Engineer: The target is a Halobacterial output domain-containing protein from Haloferax, possibly just one domain of it: MEPNPVPGPNGPDDDVSATFDWSSVRPSTAVVDVYAVATNQEPSVLDPLFDFIDPDALDTLVRSSVSASADGVAVSFTFADRRITVDSSGSVVVGKETTQA

The starting binder is a nanobody, numbered sequentially along its chain: QVQLVESGGGLVQAGGSLRLSCAASRSDVNIYVMGWYRQAPGKQRELVADIYSSGNTYYADSVKGRFTIARDNAKNTAYLQMNSLKPEDTAVYYCNAEVFLRGRKELWGQGTQVTVSS

The two are predicted to dock like this:
């Protein structure tokens, strides 16, 4: 079954997303893995995540149950050439290259 | 190359204790996080505990208050003290570390069996 394409702001977006269980993987690890897939690169050739965001702080915020709110926590930041959104529900989204609209 | 050398584990009665160790083969590398995952037969691997180079720690809810993770940054070695062990803690425990040398590298130990008998 193929879905019908639905246009976005400038056509279909090439976002790459995945869902994780934070009880089985660190959020910072997941971010790097999805980014590597999105850019078709090996993780070993990527710029260090800590040049863009503190992985300790990222993991702490995303894993936090402090708010206990139904909304949870989501963090957005730029990793190299891509916009990243990661949340406490397990979602990681790597957006399109930041220099393109 | 950097490898993780694991030790500890074994068979213990419920309520008992074990201590796991995980040492990086080189002390001159920057390991920003070390920790343990575990996997029981037929179950998904789960994160047990992390310790960051800052000293910050994370524990899975199932082990909080019973397990303590510690780290000697000078030796690039982590320790997992497991107290008040329960049969549901039975699993293979895998040390994990993330290293930045020429980019990110994730390291895994070979695994250490922990068996808790009732």
């Amino acid at each position: 079954m193929e879905p019908n394409p639905v246009p976005g702001p400038n056509g279909p977006d090439d976002d790459v997303s995945a869902t994780f269980d934070w009880s089985s993987v660190r959020p910072s690890t997941a971010v790097v893995d999805v980014y590597a897939v999105a850019t078709n690169q090996e993780p070993s050739v990527l710029d260090p995540l800590f040049d863009f965001i503190d992985p300790d702080a990222l993991d702490t915020l995303v894993r936090s149950s402090v708010s206990a709110s139904a909304d949870g926590v989501a963090v957005s930041f730029t990793f190299a050439d891509r916009r990243i959104t990661v949340d406490s529900s397990g979602s990681v989204v790597v957006g399109k290259e930041t220099t393109q609209a | 190359q950097v490898q993780l050398v694991e030790s500890g584990g074994g068979l213990v009665q419920a309520g008992g204790s074990l201590r796991l160790s995980c040492a990086a083969s080189r002390s001159d590398v920057n390991i920003y996080v070390m920790g343990w995952y575990r996997q029981a037969p037929g179950k998904q691997r789960e994160l047990v505990a992390d310790i960051y180079s800052s000293g910050n720690t994370y524990y899975a809810d199932s082990v909080k208050g019973r397990f303590t993770i510690a780290r000697d940054n000078a030796k690039n070695t982590a320790y997992l003290q497991m107290n008040s062990l329960k049969p549901e803690d039975t699993a293979v425990y895998y040390c994990n570390a993330e290293v930045f040398l020429r980019g990110r590298k994730e390291l895994w130990g070979q695994g250490t069996q922990v068996t808790v008998s009732s």

What does the site look like?

Analyst: The target offers a loop stretch from Ser23 to Arg26, a nonpolar patch including Val32, Pro43, Pro48 and Phe50, and a helix carrying Asp56, Asp59, Thr60 and Arg63. The binder's Asp50 and Glu98 form salt bridges with target Arg26, its CDR2 loop lies along that helix, and its CDR3 reaches the patch. Every structure and binding effect here is a computed prediction rather than a measurement. Each candidate is compared with the template, the best design so far.

Engineer: Assume Y58Q+R102K were introduced. Is binding predicted to drop?

Analyst: Yes, sharply. Binder Tyr58 in CDR2 rests against target Arg63, while Arg102 in CDR3 only grazes target Ser44. The candidate has no reliable placement on the target. Glutamine lacks the flat ring that suits an arginine neighbour, which may matter, but the two mutations can't be separated.

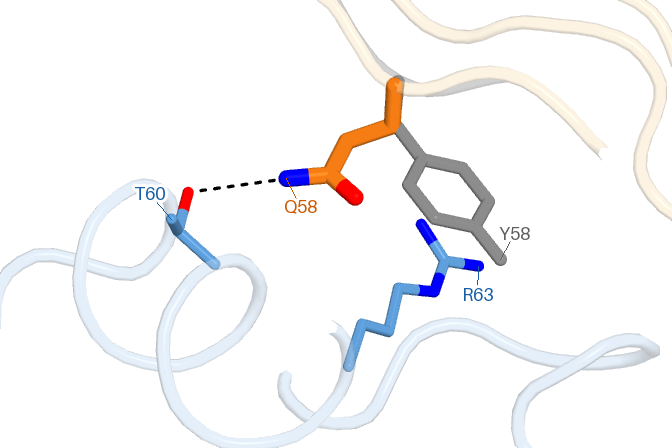
Y58Q near target Thr60 and Arg63, with the old side chain gray, the new one orange and target residues blue. Here and below, any dashes link polar atoms that lie close in one sampled model; the description keeps to bonds found in a majority of the models.

Engineer: Rate S54Y as a modification to the binder.

Analyst: Very harmful, by the prediction. Binder Ser54 in CDR2 hydrogen-bonds to target Asp56, and with tyrosine there no dependable complex emerges. Tyrosine also has a hydroxyl, but presumably holds it too far out to make the same bond.

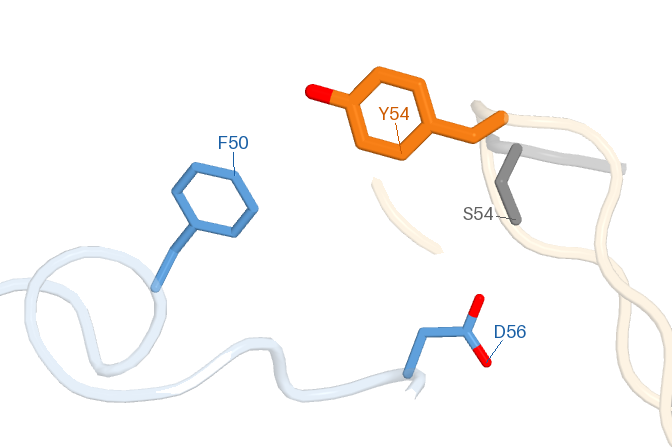
S54Y with target Phe50 and Asp56.

Engineer: Does the Y58R+R104I candidate lose affinity?

Analyst: Yes, predicted affinity falls steeply, and its docking is uncertain. Arginine at 58 would put a positive charge beside target Arg63. In CDR3, binder Arg104 lies against target Val32 and forms a salt bridge with Asp33, which isoleucine cannot do. Either mutation could be responsible.

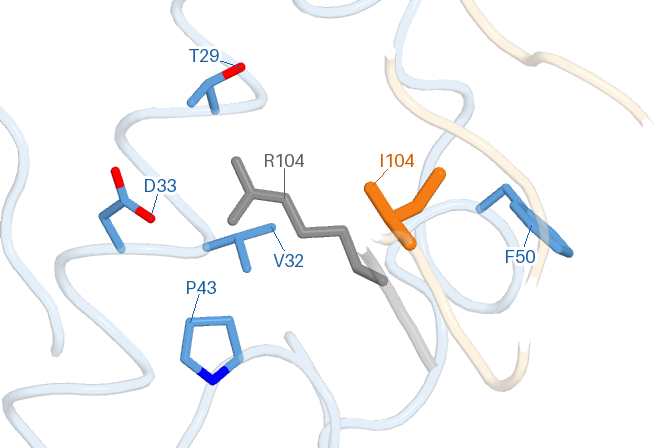
R104I laid onto the template's pose, with target Thr29, Val32, Asp33, Pro43 and Phe50.

Engineer: Help me understand how Y52H+R102K affects recognition of the target.

Analyst: Predicted recognition suffers badly. Binder Tyr52 in CDR2 leans on target Asp56 and Asp59 and hydrogen-bonds to Asp59 and Arg63. The shorter histidine may not span those partners, but the candidate gives no trustworthy pose to check, and R102K comes with it.

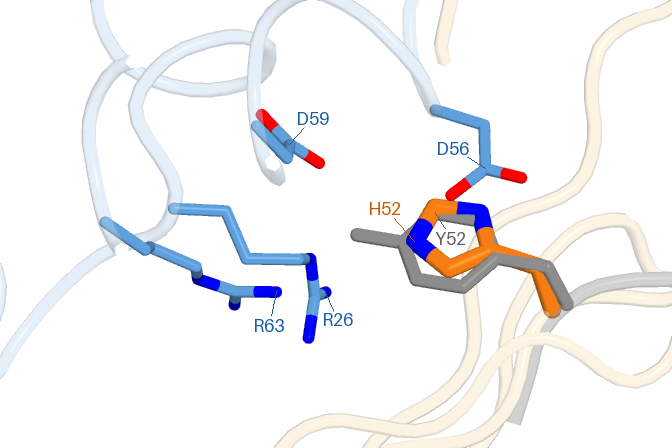
Y52H with target Arg26, Asp56, Asp59 and Arg63.

Engineer: Suppose Y52L+Y58P were made. Is binding expected to fall?

Analyst: Yes, a long way, with no convincing bound arrangement. Both tyrosines that meet target Arg63 are gone. Leucine's side chain can't hydrogen-bond, and proline may distort the binder's strand, though their shares of the loss are unknown.

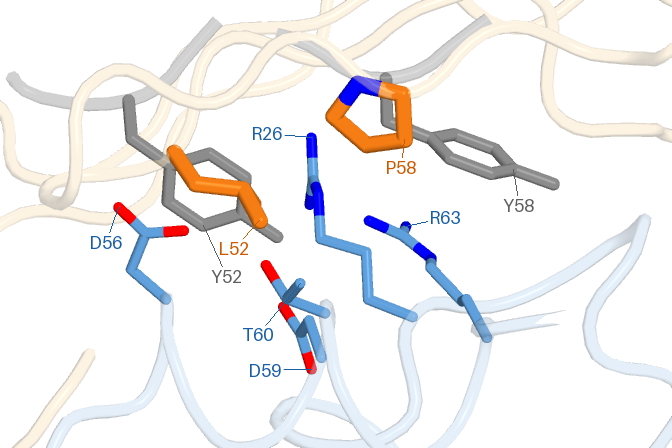
Y52L+Y58P laid onto the template's pose, with target Arg26, Asp56, Asp59, Thr60 and Arg63.

Engineer: How would you rate Y52K+R104I?

Analyst: Strongly harmful, most likely, as the prediction finds no reliable fit. Lysine might seem suited to the target's Asp56 and Asp59, but it lacks Tyr52's ring and would sit near Arg63. The mutation at 104 also removes the salt bridge to target Asp33, so the cause is ambiguous.

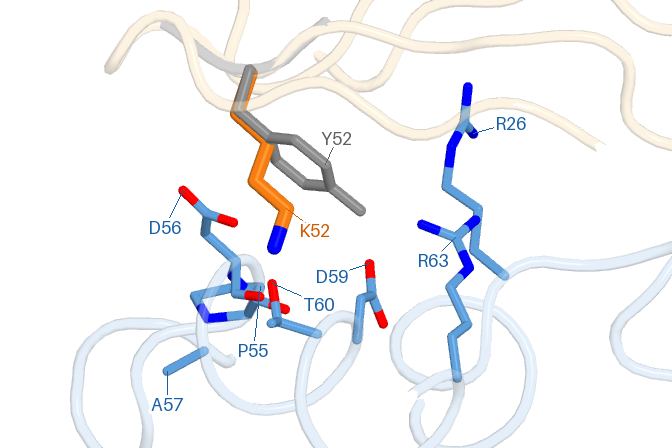
Y52K laid onto the template's pose, with target Arg26, Pro55, Asp56, Asp59, Thr60 and Arg63.

Engineer: Does F100Y cost the binder affinity?

Analyst: No, it gains predicted affinity and becomes the template. Binder Phe100 in CDR3 sits against target Phe50. Tyrosine keeps that contact and adds Pro48, while binder Arg104 now reaches target Pro43. The slightly longer aromatic side chain seems to cover the patch more fully.

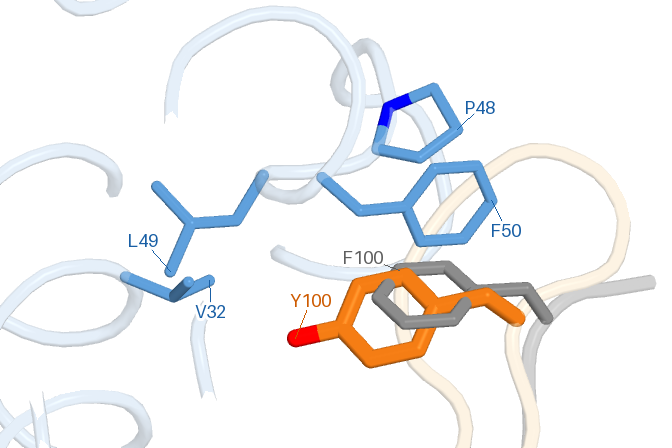
F100Y with target Val32, Pro48, Leu49 and Phe50.

Engineer: What does L101E+R102G do to recognition?

Analyst: Recognition is predicted to improve, and both mutations join the template. Neither leucine nor glutamate at 101 holds a lasting target contact. Binder Arg102 skims target Ser44, Leu46, Asp47 and Pro48, and glycine skims only Leu46 and Pro48. These contacts don't explain the gain. Glycine may let CDR3 turn more easily, but neither mutation appears alone.

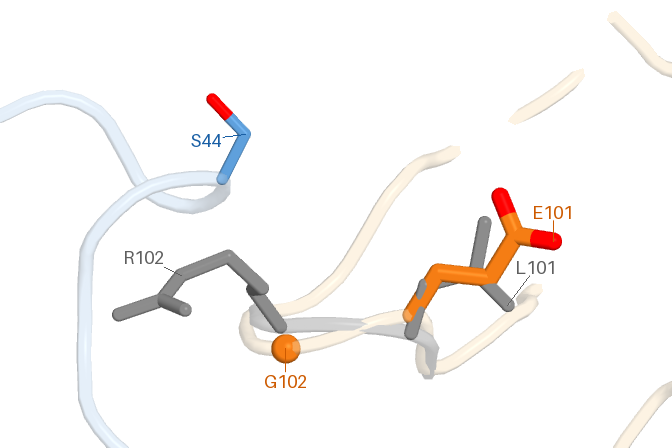
L101E+R102G with target Ser44.

Engineer: Assume N56K+Y58F were introduced. Is binding predicted to drop?

Analyst: Yes, it is predicted to drop. Binder Asn56 in CDR2 hydrogen-bonds to target Asp56, whereas lysine merely lies against it, despite the opposite charges. Phe58 keeps the contact with target Arg63. The missing hydrogen bond is the visible change, though losing Tyr58's hydroxyl could contribute.

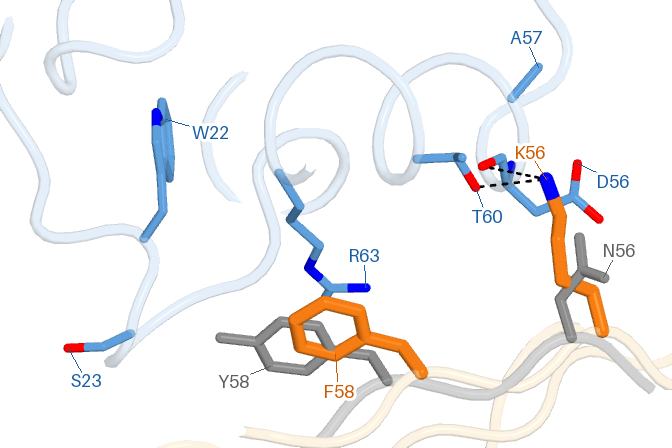
N56K+Y58F with target Trp22, Ser23, Asp56, Ala57, Thr60 and Arg63.

Engineer: Rate M34I+G35N for me.

Analyst: Severely harmful, in the model. Both CDR1 residues originally just brush target Arg26. Ile34 has no persistent contact, and Asn35 gains a hydrogen bond to Arg26, but binder Asp50 loses its salt bridge to that arginine and Asn96 loses its hydrogen bond. Binder Tyr32 also stops resting on target Asp56. The new bond may come at the expense of a better network, although M34I could share the blame.

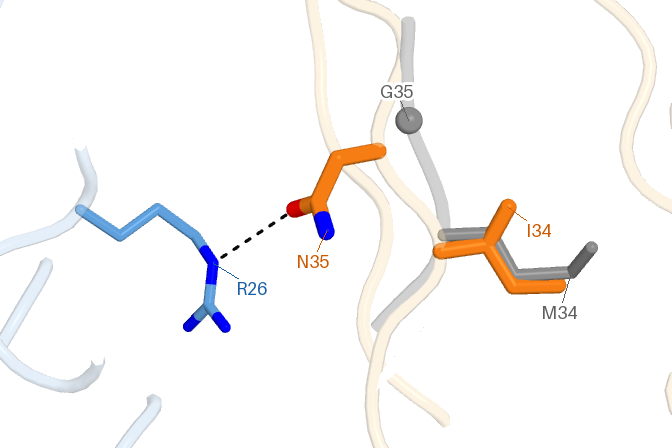
M34I+G35N with target Arg26.

Engineer: Does the Y52E candidate lose affinity?

Analyst: Yes, the predicted loss is large, and no credible pose remains. This lone mutation shows that position 52 matters in its own right. Tyr52's contacts suggest why: glutamate could favor target Arg63, but it gives up the ring and brings negative charge next to Asp56 and Asp59.

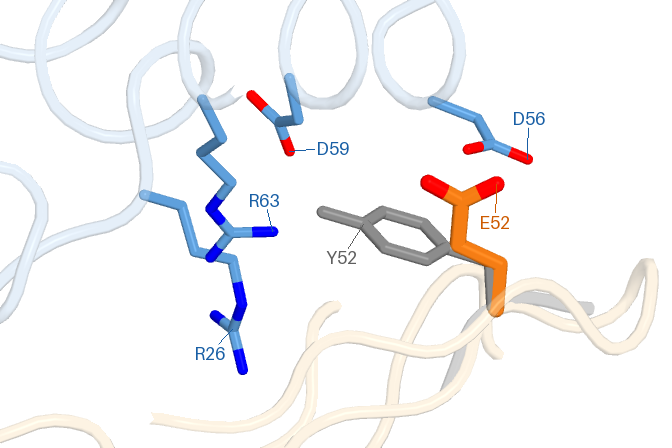
Y52E laid onto the template's pose, with target Arg26, Asp56, Asp59 and Arg63.

Engineer: Help me understand the effect of N56Y on recognition.

Analyst: It suffers greatly in the prediction. Tyrosine rests on target Thr60 and gives up asparagine's hydrogen bond to Asp56. Farther away, binder Tyr32 loses a hydrogen bond to target Asp54, Gly103 loses a backbone bond to Leu46, and Arg104 leaves Pro43. As with lysine, a longer side chain seems unable to replace the compact amide.

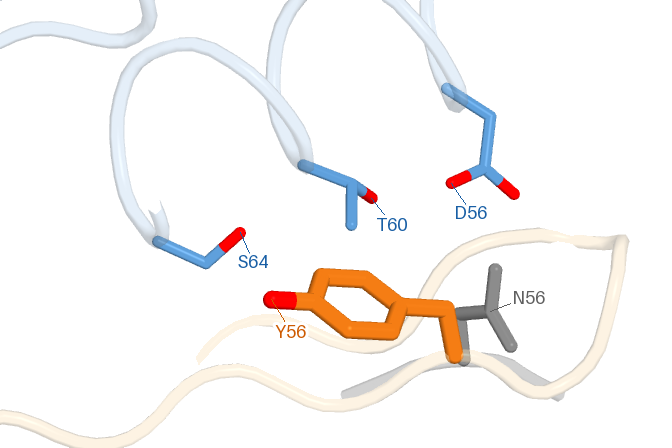
N56Y with target Asp56, Thr60 and Ser64.

Engineer: Suppose Y100F+R104G were made. Is binding expected to fall?

Analyst: Yes, it is expected to fall. Going back to phenylalanine keeps target Phe50 but drops Pro48. In this template, binder Arg104 lies on target Val32 and Pro43, pairs with Asp33, and hydrogen-bonds to the backbones of Thr29 and Pro43. Glycine retains only a faint touch on Pro43. Binder Gly103 picks up a backbone bond to Pro43, but Tyr32 loses its hold on target Asp54 and Asp56. Both mutations plausibly contribute.

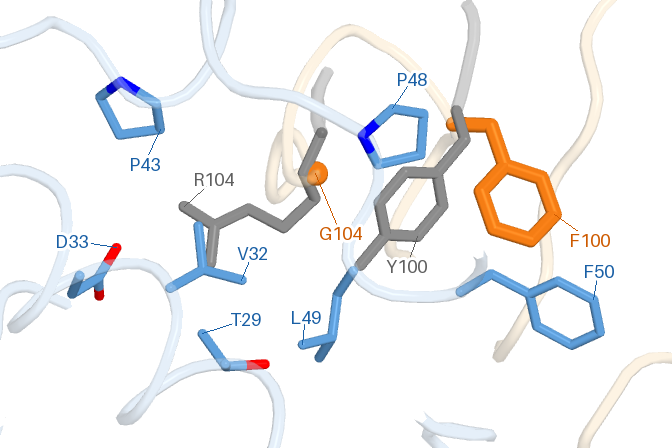
Y100F+R104G with target Thr29, Val32, Asp33, Pro43, Pro48, Leu49 and Phe50.

Engineer: How do you rate G103L?

Analyst: Highly damaging, the prediction says. Binder Gly103 in CDR3 makes backbone hydrogen bonds with target Ser44 and Leu46. Leucine trades them for simple contact with Ser44, and neighbouring Arg104 loses its grip on target Pro43 and the Thr29 backbone. Glycine probably permits a close approach or a backbone shape that leucine can't adopt.

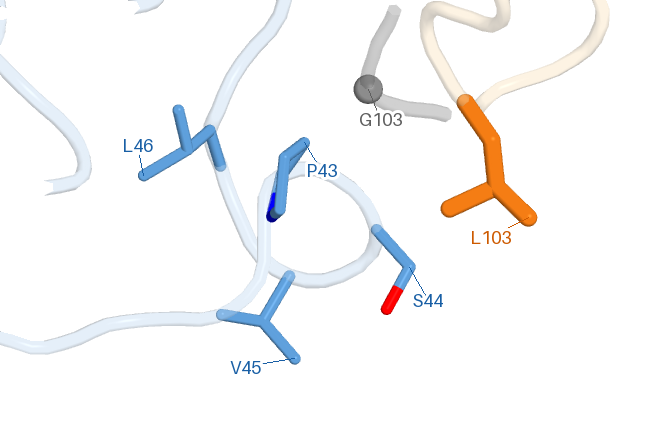
G103L with target Pro43, Ser44, Val45 and Leu46.

Engineer: Does K105P lose affinity?

Analyst: Yes, a great deal of predicted affinity. Binder Lys105 only grazes target Ser44, and proline makes no steady contact, so little changes directly. But Arg104 again comes away from target Pro43 and the Thr29 backbone. Proline's rigid ring likely bends CDR3 out of its useful shape.

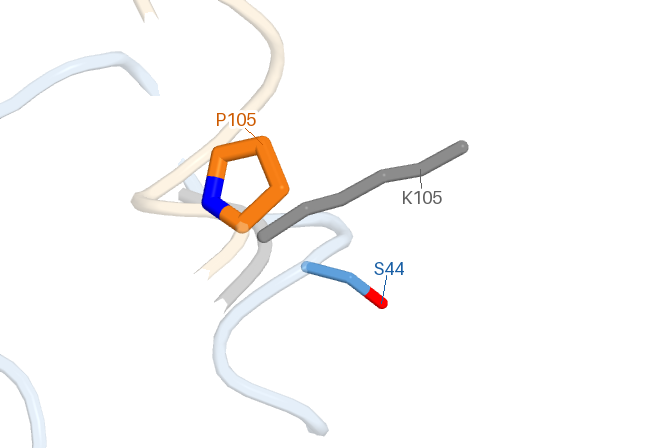
K105P with target Ser44.

Engineer: How does M34W+R104Y affect recognition?

Analyst: Predicted recognition improves, and the pair enters the template. Trp34, like methionine, hardly touches target Arg26. Tyr104 keeps the contacts with target Val32 and Pro43 but gives up arginine's salt bridge and hydrogen bonds. Binder Gly103 also loses its backbone bonds, and Tyr32 no longer rests on target Asp56. In exchange, binder Asn56 hydrogen-bonds to target Thr60 and Tyr100 reaches Pro55. An aromatic ring may suit this nonpolar spot, but the credit can't be divided between the mutations.

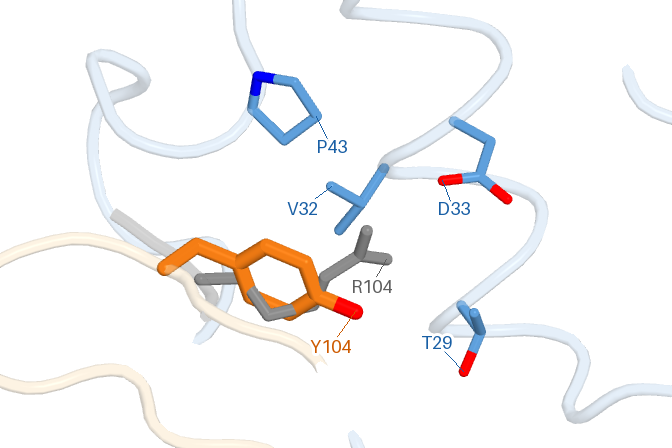
R104Y with target Thr29, Val32, Asp33 and Pro43.

Engineer: Assume Y104T were introduced. Is binding predicted to drop?

Analyst: Yes, predicted binding weakens. Threonine still meets target Val32 but no longer reaches Pro43. That suggests position 104 benefits from a side chain long enough to cover both, as tyrosine and arginine can.

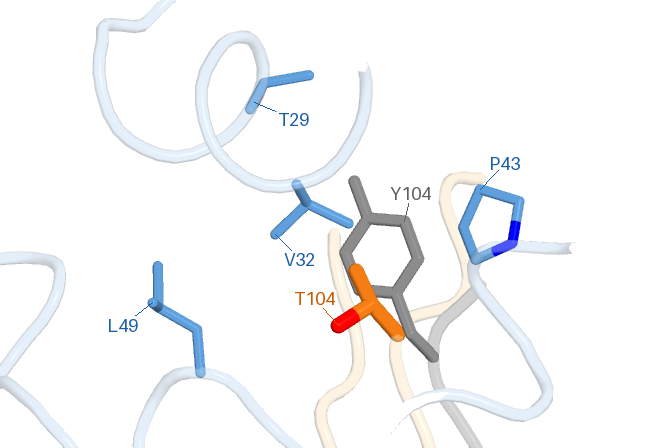
Y104T with target Thr29, Val32, Pro43 and Leu49.

Engineer: Rate Y100L as a modification.

Analyst: Very harmful to modelled binding. Binder Tyr100 by now lies across target Pro48, Leu49, Phe50 and Pro55, while leucine scarcely reaches even Pro48. Being hydrophobic is apparently not enough here, and the ring's breadth and reach seem to matter.

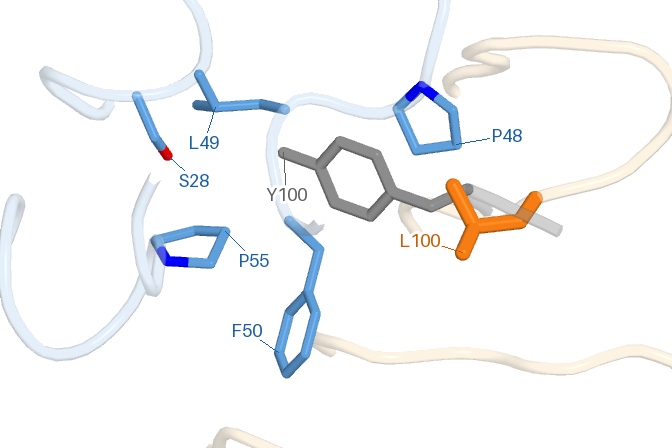
Y100L with target Ser28, Pro48, Leu49, Phe50 and Pro55.

Engineer: Does the Y52R+Y100W candidate lose affinity?

Analyst: Yes, predicted affinity drops heavily, and the binder has no dependable position. Arginine replaces Tyr52's hydrogen-bonding ring with a positive charge near target Arg63, and tryptophan enlarges the ring on the Phe50 patch. Every candidate that replaces Tyr52 fares this way, so the result says little about tryptophan itself.

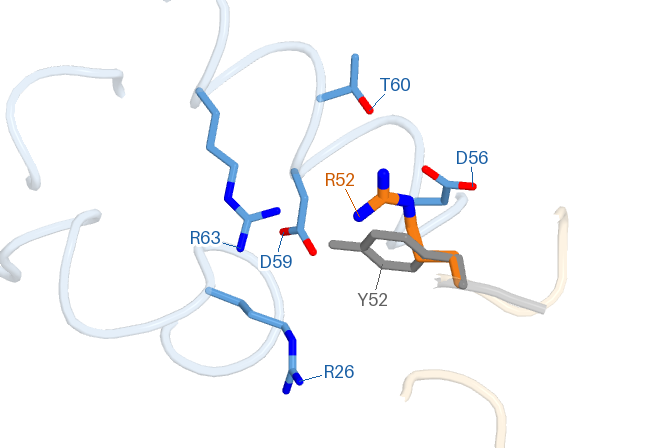
Y52R laid onto the template's pose, with target Arg26, Asp56, Asp59, Thr60 and Arg63.

Engineer: Which design comes out best overall?

Analyst: The one carrying M34W+F100Y+L101E+R102G+R104Y, which is predicted to bind far better than the start, with a confidently modelled interface: QVQLVESGGGLVQAGGSLRLSCAASRSDVNIYVWGWYRQAPGKQRELVADIYSSGNTYYADSVKGRFTIARDNAKNTAYLQMNSLKPEDTAVYYCNAEVYEGGYKELWGQGTQVTVSS

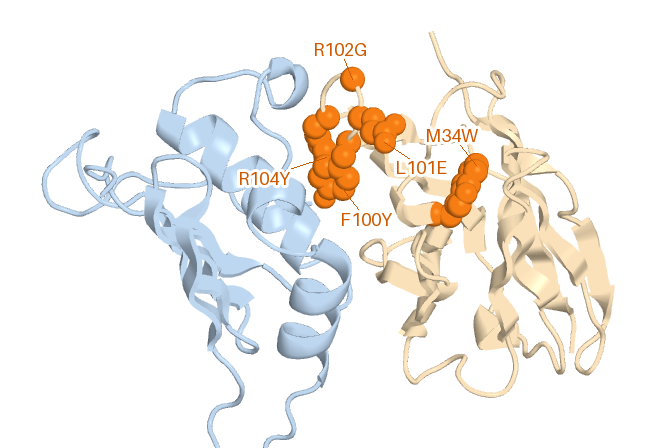
The final complex, with the target pale blue, the binder pale orange and the side chains that differ from the start as orange spheres.

Engineer: So what does this target want from a binder?

Analyst: Along its charged helix, the predictions favor Tyr52 bridging target Asp59 and Arg63, with compact hydrogen-bonding side chains, Ser54 and Asn56, at target Asp56. Tyrosine in place of either of those fares badly. An aromatic ring at 58 beside Arg63 looks sensible too, although that position never changes alone.

At target Arg26, they favor preserving the network of binder Asp50, Asn96 and Glu98, probably with Gly35 left small. Binder Tyr32 adds hydrogen bonds to target Asp54 and the Asp56 backbone, and framework residues Arg45 and Leu47 bond to target Ser24 and Ser23.

On the nonpolar patch, they favor tyrosine at 100, over target Pro48, Leu49, Phe50 and Pro55, and a large side chain such as tyrosine at 104, over Val32 and Pro43. The best design does without the salt bridge to Asp33. It also carries Trp34, Glu101 and Gly102, whose individual roles are unresolved. The predictions argue against replacing Tyr52, shrinking 100 or 104, and constraining CDR3 with bulk at 103 or proline at 105.